Client: The target is guanylate kinase from Lawsonia intracellularis.

Target sequence: MTKESSVLNHKASGTALVICAPSGTGKTTLIQRLRKEFPCFAYSISCTTRPPRKNEEDGKDYYFISQEEFIARKNEKYFAEWAYVHGYFYGTPLAPILTILNNGQDILFDIDVQGAAQLYLTLPYAKYIFLLPPTMVELEKRLRSRGTDREDIIQHRLLSATQEIRQAHWFDTWIVNENIDKAYDELRATYLASKLSPKFQPTLITSILEGW

Starting minibinder: MKRKRYFFELEGHRIILDIFYDEKDPNNAYAEAYNMDTGKEYYLDLGQYSKNSLLIAKVLIAKELLKEQ

Structure prediction before any mutation:
Amino acid sequence: MTKESSVLNHKASGTALVICAPSGTGKTTLIQRLRKEFPCFAYSISCTTRPPRKNEEDGKDYYFISQEEFIARKNEKYFAEWAYVHGYFYGTPLAPILTILNNGQDILFDIDVQGAAQLYLTLPYAKYIFLLPPTMVELEKRLRSRGTDREDIIQHRLLSATQEIRQAHWFDTWIVNENIDKAYDELRATYLASKLSPKFQPTLITSILEGW
Amino acid sequence: MKRKRYFFELEGHRIILDIFYDEKDPNNAYAEAYNMDTGKEYYLDLGQYSKNSLLIAKVLIAKELLKEQ
Repeated sequence: MTKESSVLNHKASGTALVICAPSGTGKTTLIQRLRKEFPCFAYSISCTTRPPRKNEEDGKDYYFISQEEFIARKNEKYFAEWAYVHGYFYGTPLAPILTILNNGQDILFDIDVQGAAQLYLTLPYAKYIFLLPPTMVELEKRLRSRGTDREDIIQHRLLSATQEIRQAHWFDTWIVNENIDKAYDELRATYLASKLSPKFQPTLITSILEGW
Repeated sequence: MKRKRYFFELEGHRIILDIFYDEKDPNNAYAEAYNMDTGKEYYLDLGQYSKNSLLIAKVLIAKELLKEQ
């Protein structure tokens, strides 16, 4: 009998977290805290049509490609998500993400709602988390606490936040950030629970029952 | 009331999608989708009509298709 315990040799696929929030909700702080506690999140290098800056290196900071190449790849569904931003295209290749996940590594996406929706169509088994303010009144208070923004800028941000929040209904999880420590506990719990889905462990039961 | 019709493939299924909206009342957009391969129909409340409405409709349809597997 040559069988070893397959449970010890077979790990679940990695999980992807996709986190959205309106500006002012505290997303940056929560993500920084999560990355500090779990430094194992992998990074996937994006493509861009923007020229490299002085200190940027192809294949490290971005894959710098031509617009013609980007559009060709976009039409071939090469990207998990893409955007046109300030005159340039940016896109995250799908295949490297799948390789990361198949190797059992986790990945985190800090992205807007439009990008999250694209990710859902290419990574439907990722965990989609929307961070919310406790009320719009509290969000307004947080945005005004900076003290430097013009009234028209604050009103635009509030309008944008309502539009983003109206798109939150399809997300898997809503986390209200009223207290930062509690919100972090909820985000942490969501991440840990996401790794336990049977969909990421399709051979686990078979491996436990091997020889039985 | 305006209607825009789309045809696309999603999760291996051929979909006809109609988005209904009124630019004068953008908070009441909705969609009707038909799966040409299964015959199933879907009603999708889209709420506010926006540049993202088609993408969101696709997400909602994809969620339904995955439940049916």

Consultant: The structures and binding effects are all computed rather than measured, so they may be mistaken.

Client: True or false: editing the binder's glutamine 48 to threonine and lysine 58 to leucine strengthens binding.

Consultant: False; predicted binding gets weaker. Leu58, in the binder's helix, still rests on target Leu121, but Thr48, in a loop, only grazes target Arg166, where glutamine packs. Binder Asn52 also loses its hydrogen bond to target Gln167, and binder Ile56 leaves target Trp170. Neither edit can be blamed alone.

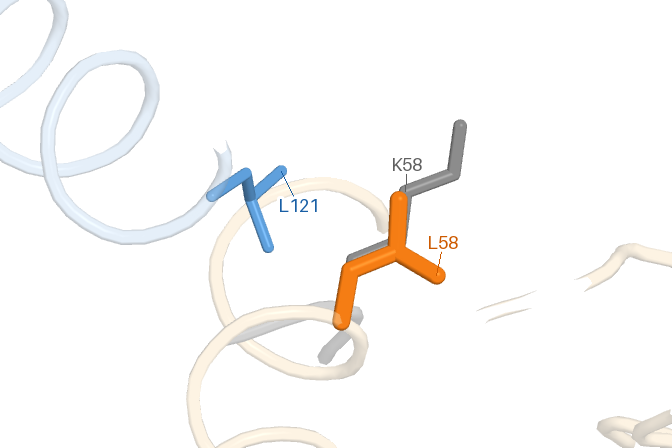
Lysine 58 to leucine beside target Leu121, with the old side chain gray, the new one orange and the target's residues blue. Each close-up shows one of several predicted models, with close polar atoms joined by dashes; only those that persist from model to model count as bonds in the text.

Client: Does the binder attach better after valine 59 to arginine and leucine 60 to methionine?

Consultant: No, it is predicted to attach far less well. On the binder's helix, Val59 nestles among target Ala117, Tyr120, Leu121 and Trp170, while Leu60 hardly reaches the target. The variant has no reliable placement. A long, charged arginine probably suits that hydrophobic patch poorly, though methionine may contribute.

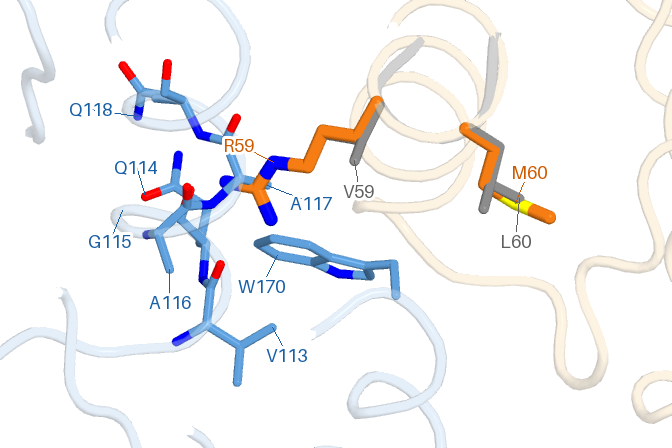
Valine 59 to arginine and leucine 60 to methionine, overlaid on the earlier pose near target Ala117 and Trp170.

Client: Are asparagine 52 to aspartate and leucine 55 to glutamate expected to increase affinity?

Consultant: No; a large decrease is expected. Binder Asn52 lies against target Gln114 and hydrogen-bonds to Gln167, while its helix neighbour Leu55 covers target Ala117 and Gln118. No convincing complex emerges with the two acids, perhaps because they would shed water without positive partners to compensate.

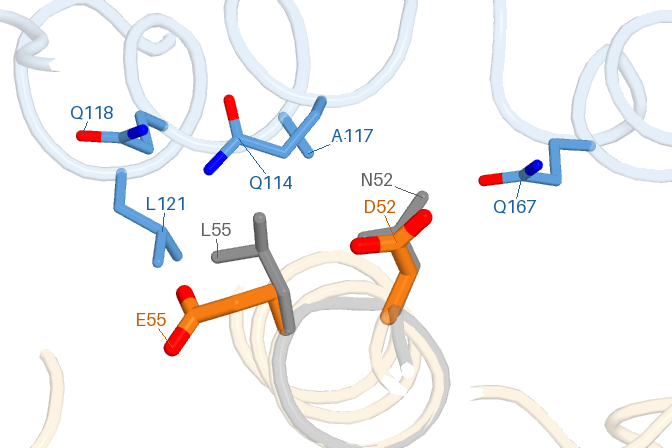
Asparagine 52 to aspartate and leucine 55 to glutamate, overlaid on the earlier pose near target Gln114, Ala117, Gln118 and Gln167.

Client: Label lysine 63 to isoleucine as gain, loss or neutral for binding.

Consultant: A large predicted loss. From the binder's helix, Lys63 lies along target Tyr120 and Trp170, hydrogen-bonds to the Trp170 backbone and forms a salt bridge with target Asp172. Isoleucine can make neither polar link, which may help explain why this design finds no dependable pose.

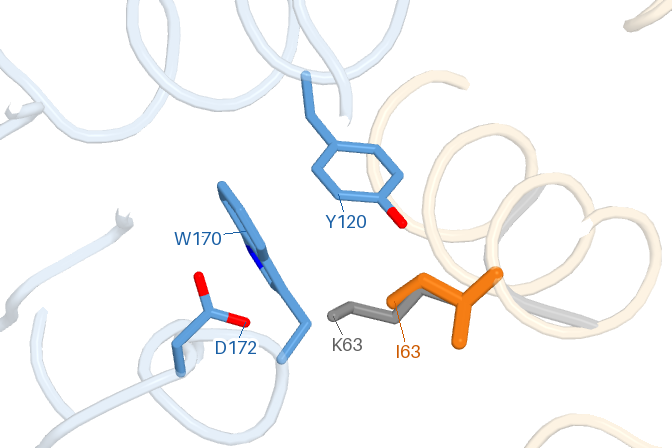
Lysine 63 to isoleucine, overlaid on the earlier pose near target Tyr120, Trp170 and Asp172.

Client: Any binding penalty from glutamate 41 to tyrosine with alanine 62 to lysine?

Consultant: Yes, a predicted penalty. Binder position 41, on a strand, has no lasting target contact either way. On the helix, Ala62 meets only target Tyr120; lysine adds Leu121, Pro124 and a hydrogen bond to the Leu121 backbone. However, binder Gln48 leaves target Arg166, and binder Asn52 loses its hydrogen bond. Those losses may outweigh the additions.

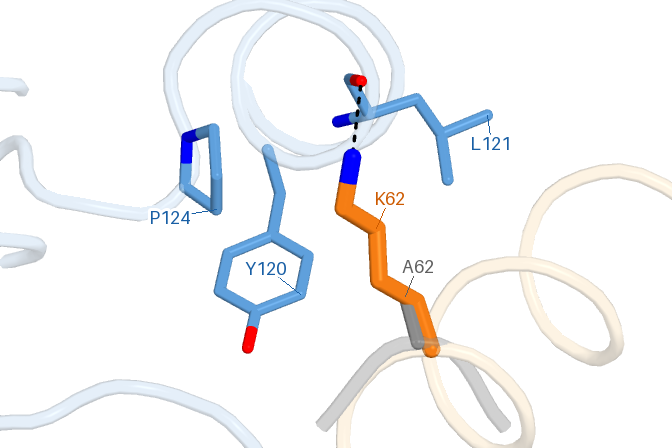
Alanine 62 to lysine beside target Tyr120, Leu121 and Pro124.

Client: True or false: isoleucine 56 to leucine strengthens binding.

Consultant: False; predicted binding is essentially unchanged. Ile56, in the binder's helix, sits against target Trp170, whereas leucine only brushes it and Gln167. The binder's Gln48 packing and Asn52 hydrogen bond also go, so the contacts don't explain the tie. The starting sequence remains the best design so far.

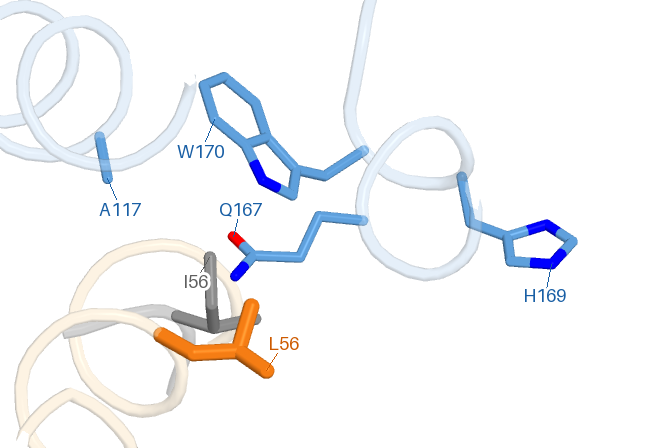
Isoleucine 56 to leucine near target Gln167 and Trp170.

Client: Does the binder attach better after alanine 62 to phenylalanine?

Consultant: Yes, it is predicted to attach better. The ring keeps alanine's contact with target Tyr120 and extends to Leu121 and Pro124, although binder Leu66 loses its hold on that proline. Covering more of this nonpolar surface with an uncharged side chain is the likely benefit. This becomes the best design so far.

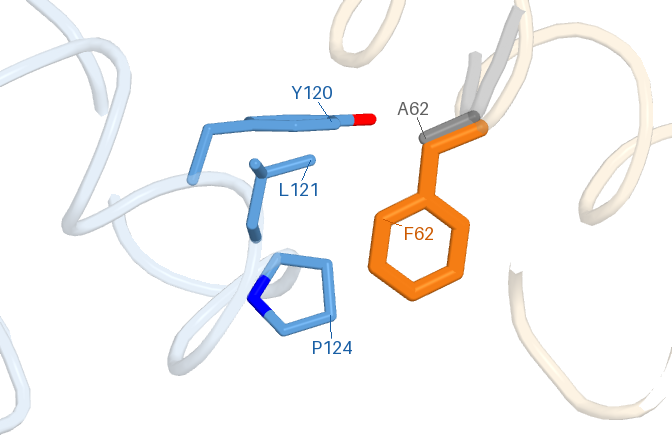
Alanine 62 to phenylalanine beside target Tyr120, Leu121 and Pro124.

Client: Is phenylalanine 62 to serine expected to increase affinity?

Consultant: No; a decrease is expected. Small, polar serine keeps target Tyr120 but gives up Leu121 and Pro124. Binder Leu66 regains the proline, while the binder's Gln48 packing and Asn52 hydrogen bond disappear. This supports a preference for hydrophobic bulk at 62.

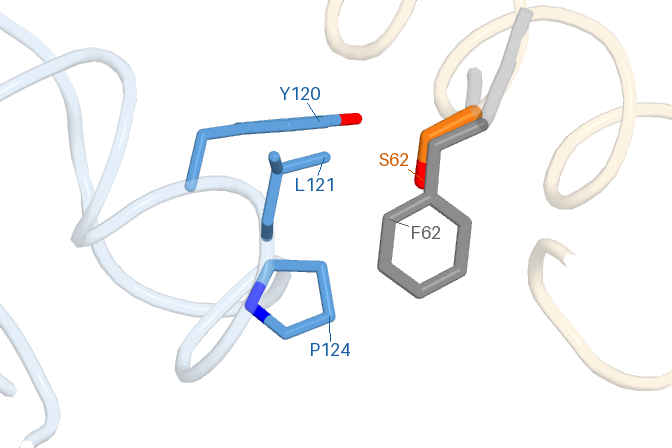
Phenylalanine 62 to serine beside target Tyr120, Leu121 and Pro124.

Client: With binder Phe62 in place, is lysine 63 to isoleucine a gain, a loss or neutral?

Consultant: Again a large predicted loss. The binder cannot be placed with confidence. Phe62 apparently cannot make up for removing the amine that links to target Asp172 and the Trp170 backbone.

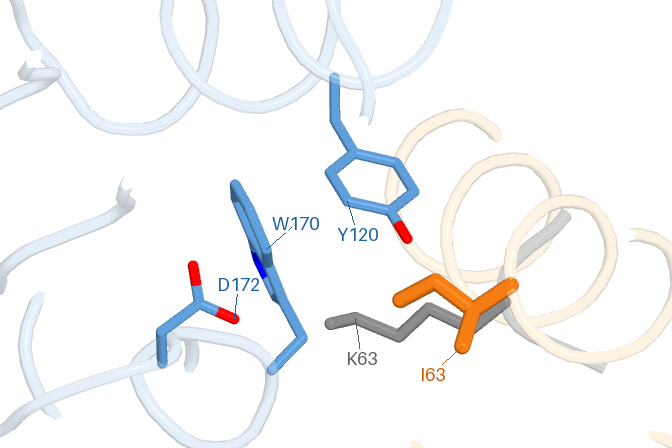
Lysine 63 to isoleucine, superimposed on the earlier pose beside target Tyr120, Trp170 and Asp172.

Client: Any binding penalty from asparagine 52 to glutamate?

Consultant: Yes, a large one is predicted. Glutamate loses the hydrogen bond to target Gln167 and scarcely meets Gln114. Binder Gln48, Leu55 and Ile56 also come away from target Arg166, Gln114 and Trp170, respectively. Together with the earlier aspartate design, this suggests that a short, neutral amide fits between the target's glutamines better than an acid.

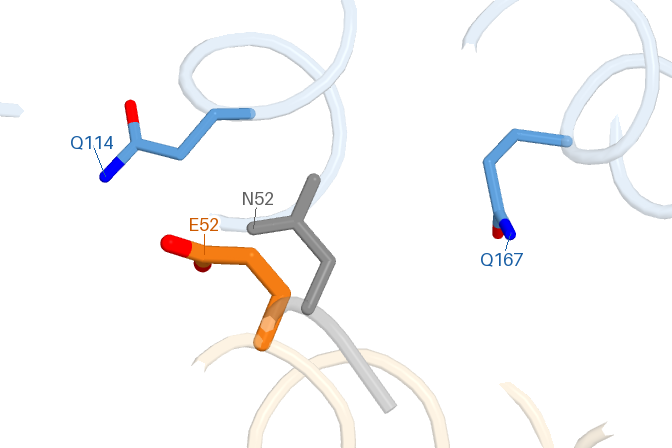
Asparagine 52 to glutamate near target Gln114 and Gln167.

Client: True or false: leucine 66 to phenylalanine strengthens binding.

Consultant: False; modelled binding gets weaker. In the best design so far, Leu66, near the helix's end, only skims target Tyr120, Pro124 and Tyr125. Phenylalanine settles against Tyr125, so the contacts offer no clear reason for the decline.

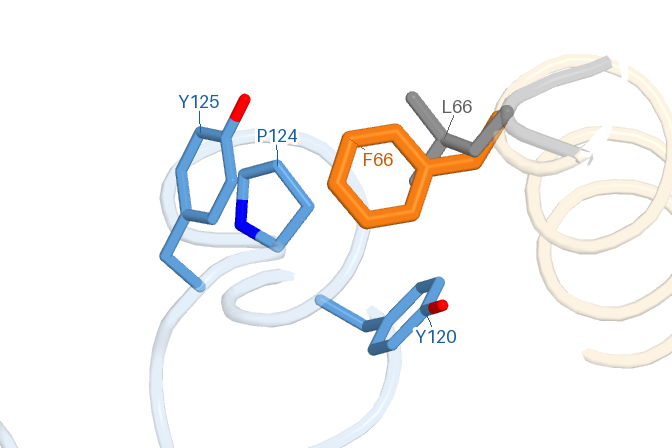
Leucine 66 to phenylalanine near target Tyr120, Pro124 and Tyr125.

Client: Does the binder attach better after glutamine 48 to aspartate and phenylalanine 62 to leucine?

Consultant: No, it is predicted to attach about as before. Asp48 keeps the packing against target Arg166 and adds a salt bridge, but binder Asn52 loses its hydrogen bond. Leu62 holds target Tyr120 and Leu121, leaving Pro124 to binder Leu66. These shifts may cancel, and the pair is not carried forward.

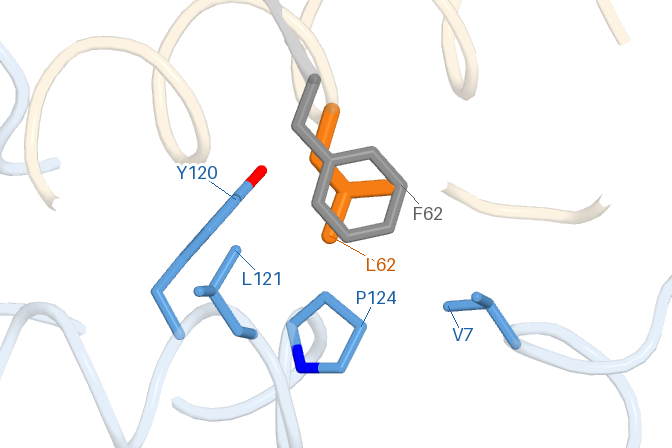
Phenylalanine 62 to leucine near target Tyr120, Leu121 and Pro124.

Client: Is lysine 63 to tryptophan expected to increase affinity?

Consultant: No; a large decrease is expected, with no trustworthy pose. Although target Tyr120 and Trp170 are aromatic, a bulky ring seems a poor substitute for a slender chain that lies along them and delivers a positive charge to target Asp172.

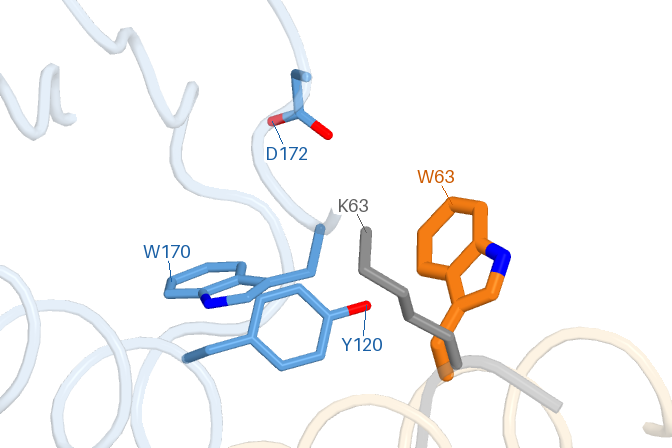
Lysine 63 to tryptophan, overlaid on the earlier pose near target Tyr120, Trp170 and Asp172.

Client: Label valine 59 to proline with lysine 63 to arginine as gain, loss or neutral.

Consultant: A large predicted loss, leaving the binder's position uncertain. Proline could distort the helix where valine fills the target's hydrophobic patch. Arginine keeps the charge, but its broader tip may not reproduce lysine's links to target Trp170 and Asp172. Either edit could be responsible.

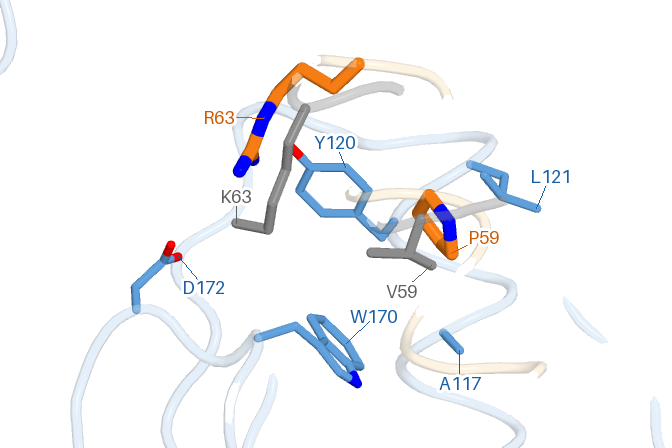
Valine 59 to proline and lysine 63 to arginine, overlaid on the earlier pose near target Ala117, Tyr120, Leu121, Trp170 and Asp172.

Client: Any binding penalty from glycine 47 to asparagine with phenylalanine 62 to leucine?

Consultant: None; it's a predicted bonus. Gly47, in a binder loop, has no stable target contact, whereas asparagine packs against target His169 and hydrogen-bonds to it and to the Arg166 backbone. Binder Gln48 gains a hydrogen bond to target Gln167. Leu62 keeps target Tyr120 and Leu121, again passing Pro124 to binder Leu66. The new loop bonds are a plausible cause, but the edits arrive together. Both enter the best design so far.

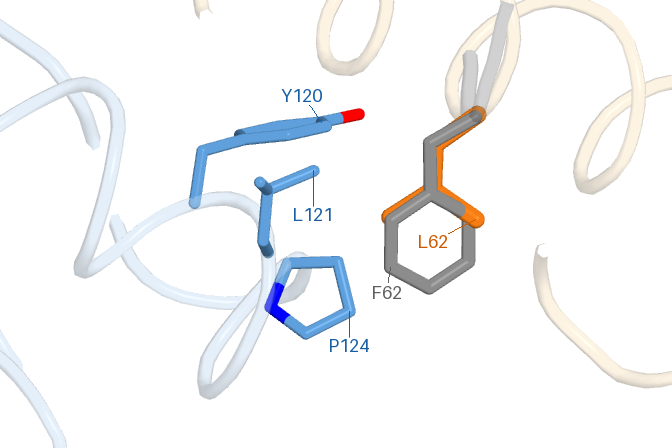
Phenylalanine 62 to leucine beside target Tyr120, Leu121 and Pro124.

Client: True or false: methionine 36 to glutamate with glutamine 48 to valine strengthens binding.

Consultant: True, predicted binding improves. Binder loop position 36 makes no persistent target contact before or after. Gln48 lies against target Gln163 and Arg166 and hydrogen-bonds to Gln167; valine gives up that bond and packs against Arg166 and Gln167. A compact nonpolar group may fit well beside binder Asn47, but the contacts don't settle which edit helps. Both are carried forward.

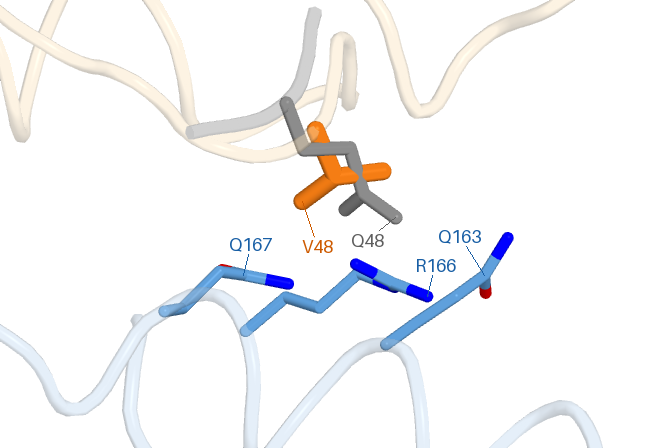
Glutamine 48 to valine near target Gln163, Arg166 and Gln167.

Client: Does the binder now attach better after leucine 62 to phenylalanine?

Consultant: No, the prediction is about as before. Both side chains cover target Tyr120 and Leu121, and the ring takes over target Pro124 from binder Leu66. They seem interchangeable here, which points toward binder Asn47 as the source of the earlier paired gain. Leu62 stays.

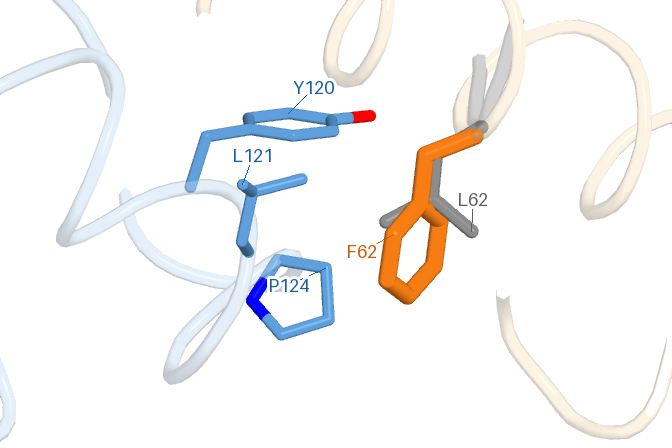
Leucine 62 to phenylalanine beside target Tyr120, Leu121 and Pro124.

Client: Are valine 48 to methionine and lysine 63 to alanine expected to increase affinity?

Consultant: No; a decrease is expected. Methionine keeps valine's partners and adds target Gln163. Alanine retains target Tyr120 but loses Trp170 and the salt bridge to Asp172. Given the other edits at 63, the missing lysine is the likelier cause, though this design doesn't isolate it.

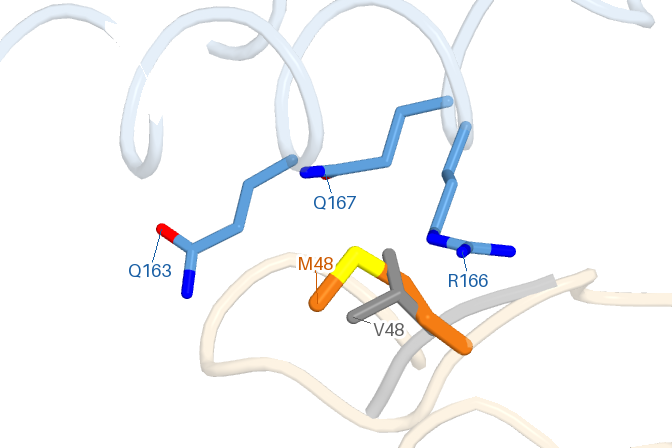
Valine 48 to methionine near target Gln163, Arg166 and Gln167.

Client: Which design is best overall?

Consultant: The one carrying methionine 36 to glutamate, glycine 47 to asparagine, glutamine 48 to valine and alanine 62 to leucine. It is predicted to bind far better than the start, with a confidently modelled interface.

Final sequence: MKRKRYFFELEGHRIILDIFYDEKDPNNAYAEAYNEDTGKEYYLDLNVYSKNSLLIAKVLILKELLKEQ

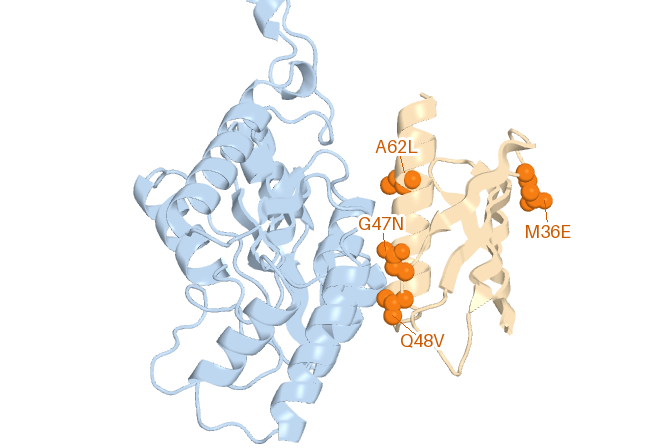
The final complex, with the target pale blue, the binder pale orange and side chains that differ from the start as orange spheres.

Client: What does this target want from a binder?

Consultant: The predictions favor a helix with a hydrophobic face: Val59 among target Ala117, Tyr120, Leu121 and Trp170, and leucine or phenylalanine at 62, supported by binder Leu55, Ile56, Lys58 and Leu66. Polar anchors flank that face, with binder Lys63 reaching target Asp172 and the Trp170 backbone, and neutral binder Asn52 bonding to target Gln167.

In the binder's loop, they favor asparagine at 47 for target Arg166 and His169, with valine at 48, whose benefit is seen only alongside binder Glu36. In the final model, binder Asn27 also hydrogen-bonds to target Arg166, and the backbone of binder Asp45 to target His169.

They disfavor replacing the binder's Lys63, an acid at 52, small side chains at 62 and phenylalanine at 66. Arginine or proline at 59 and glutamate at 55 also look risky, though that evidence comes only from paired edits.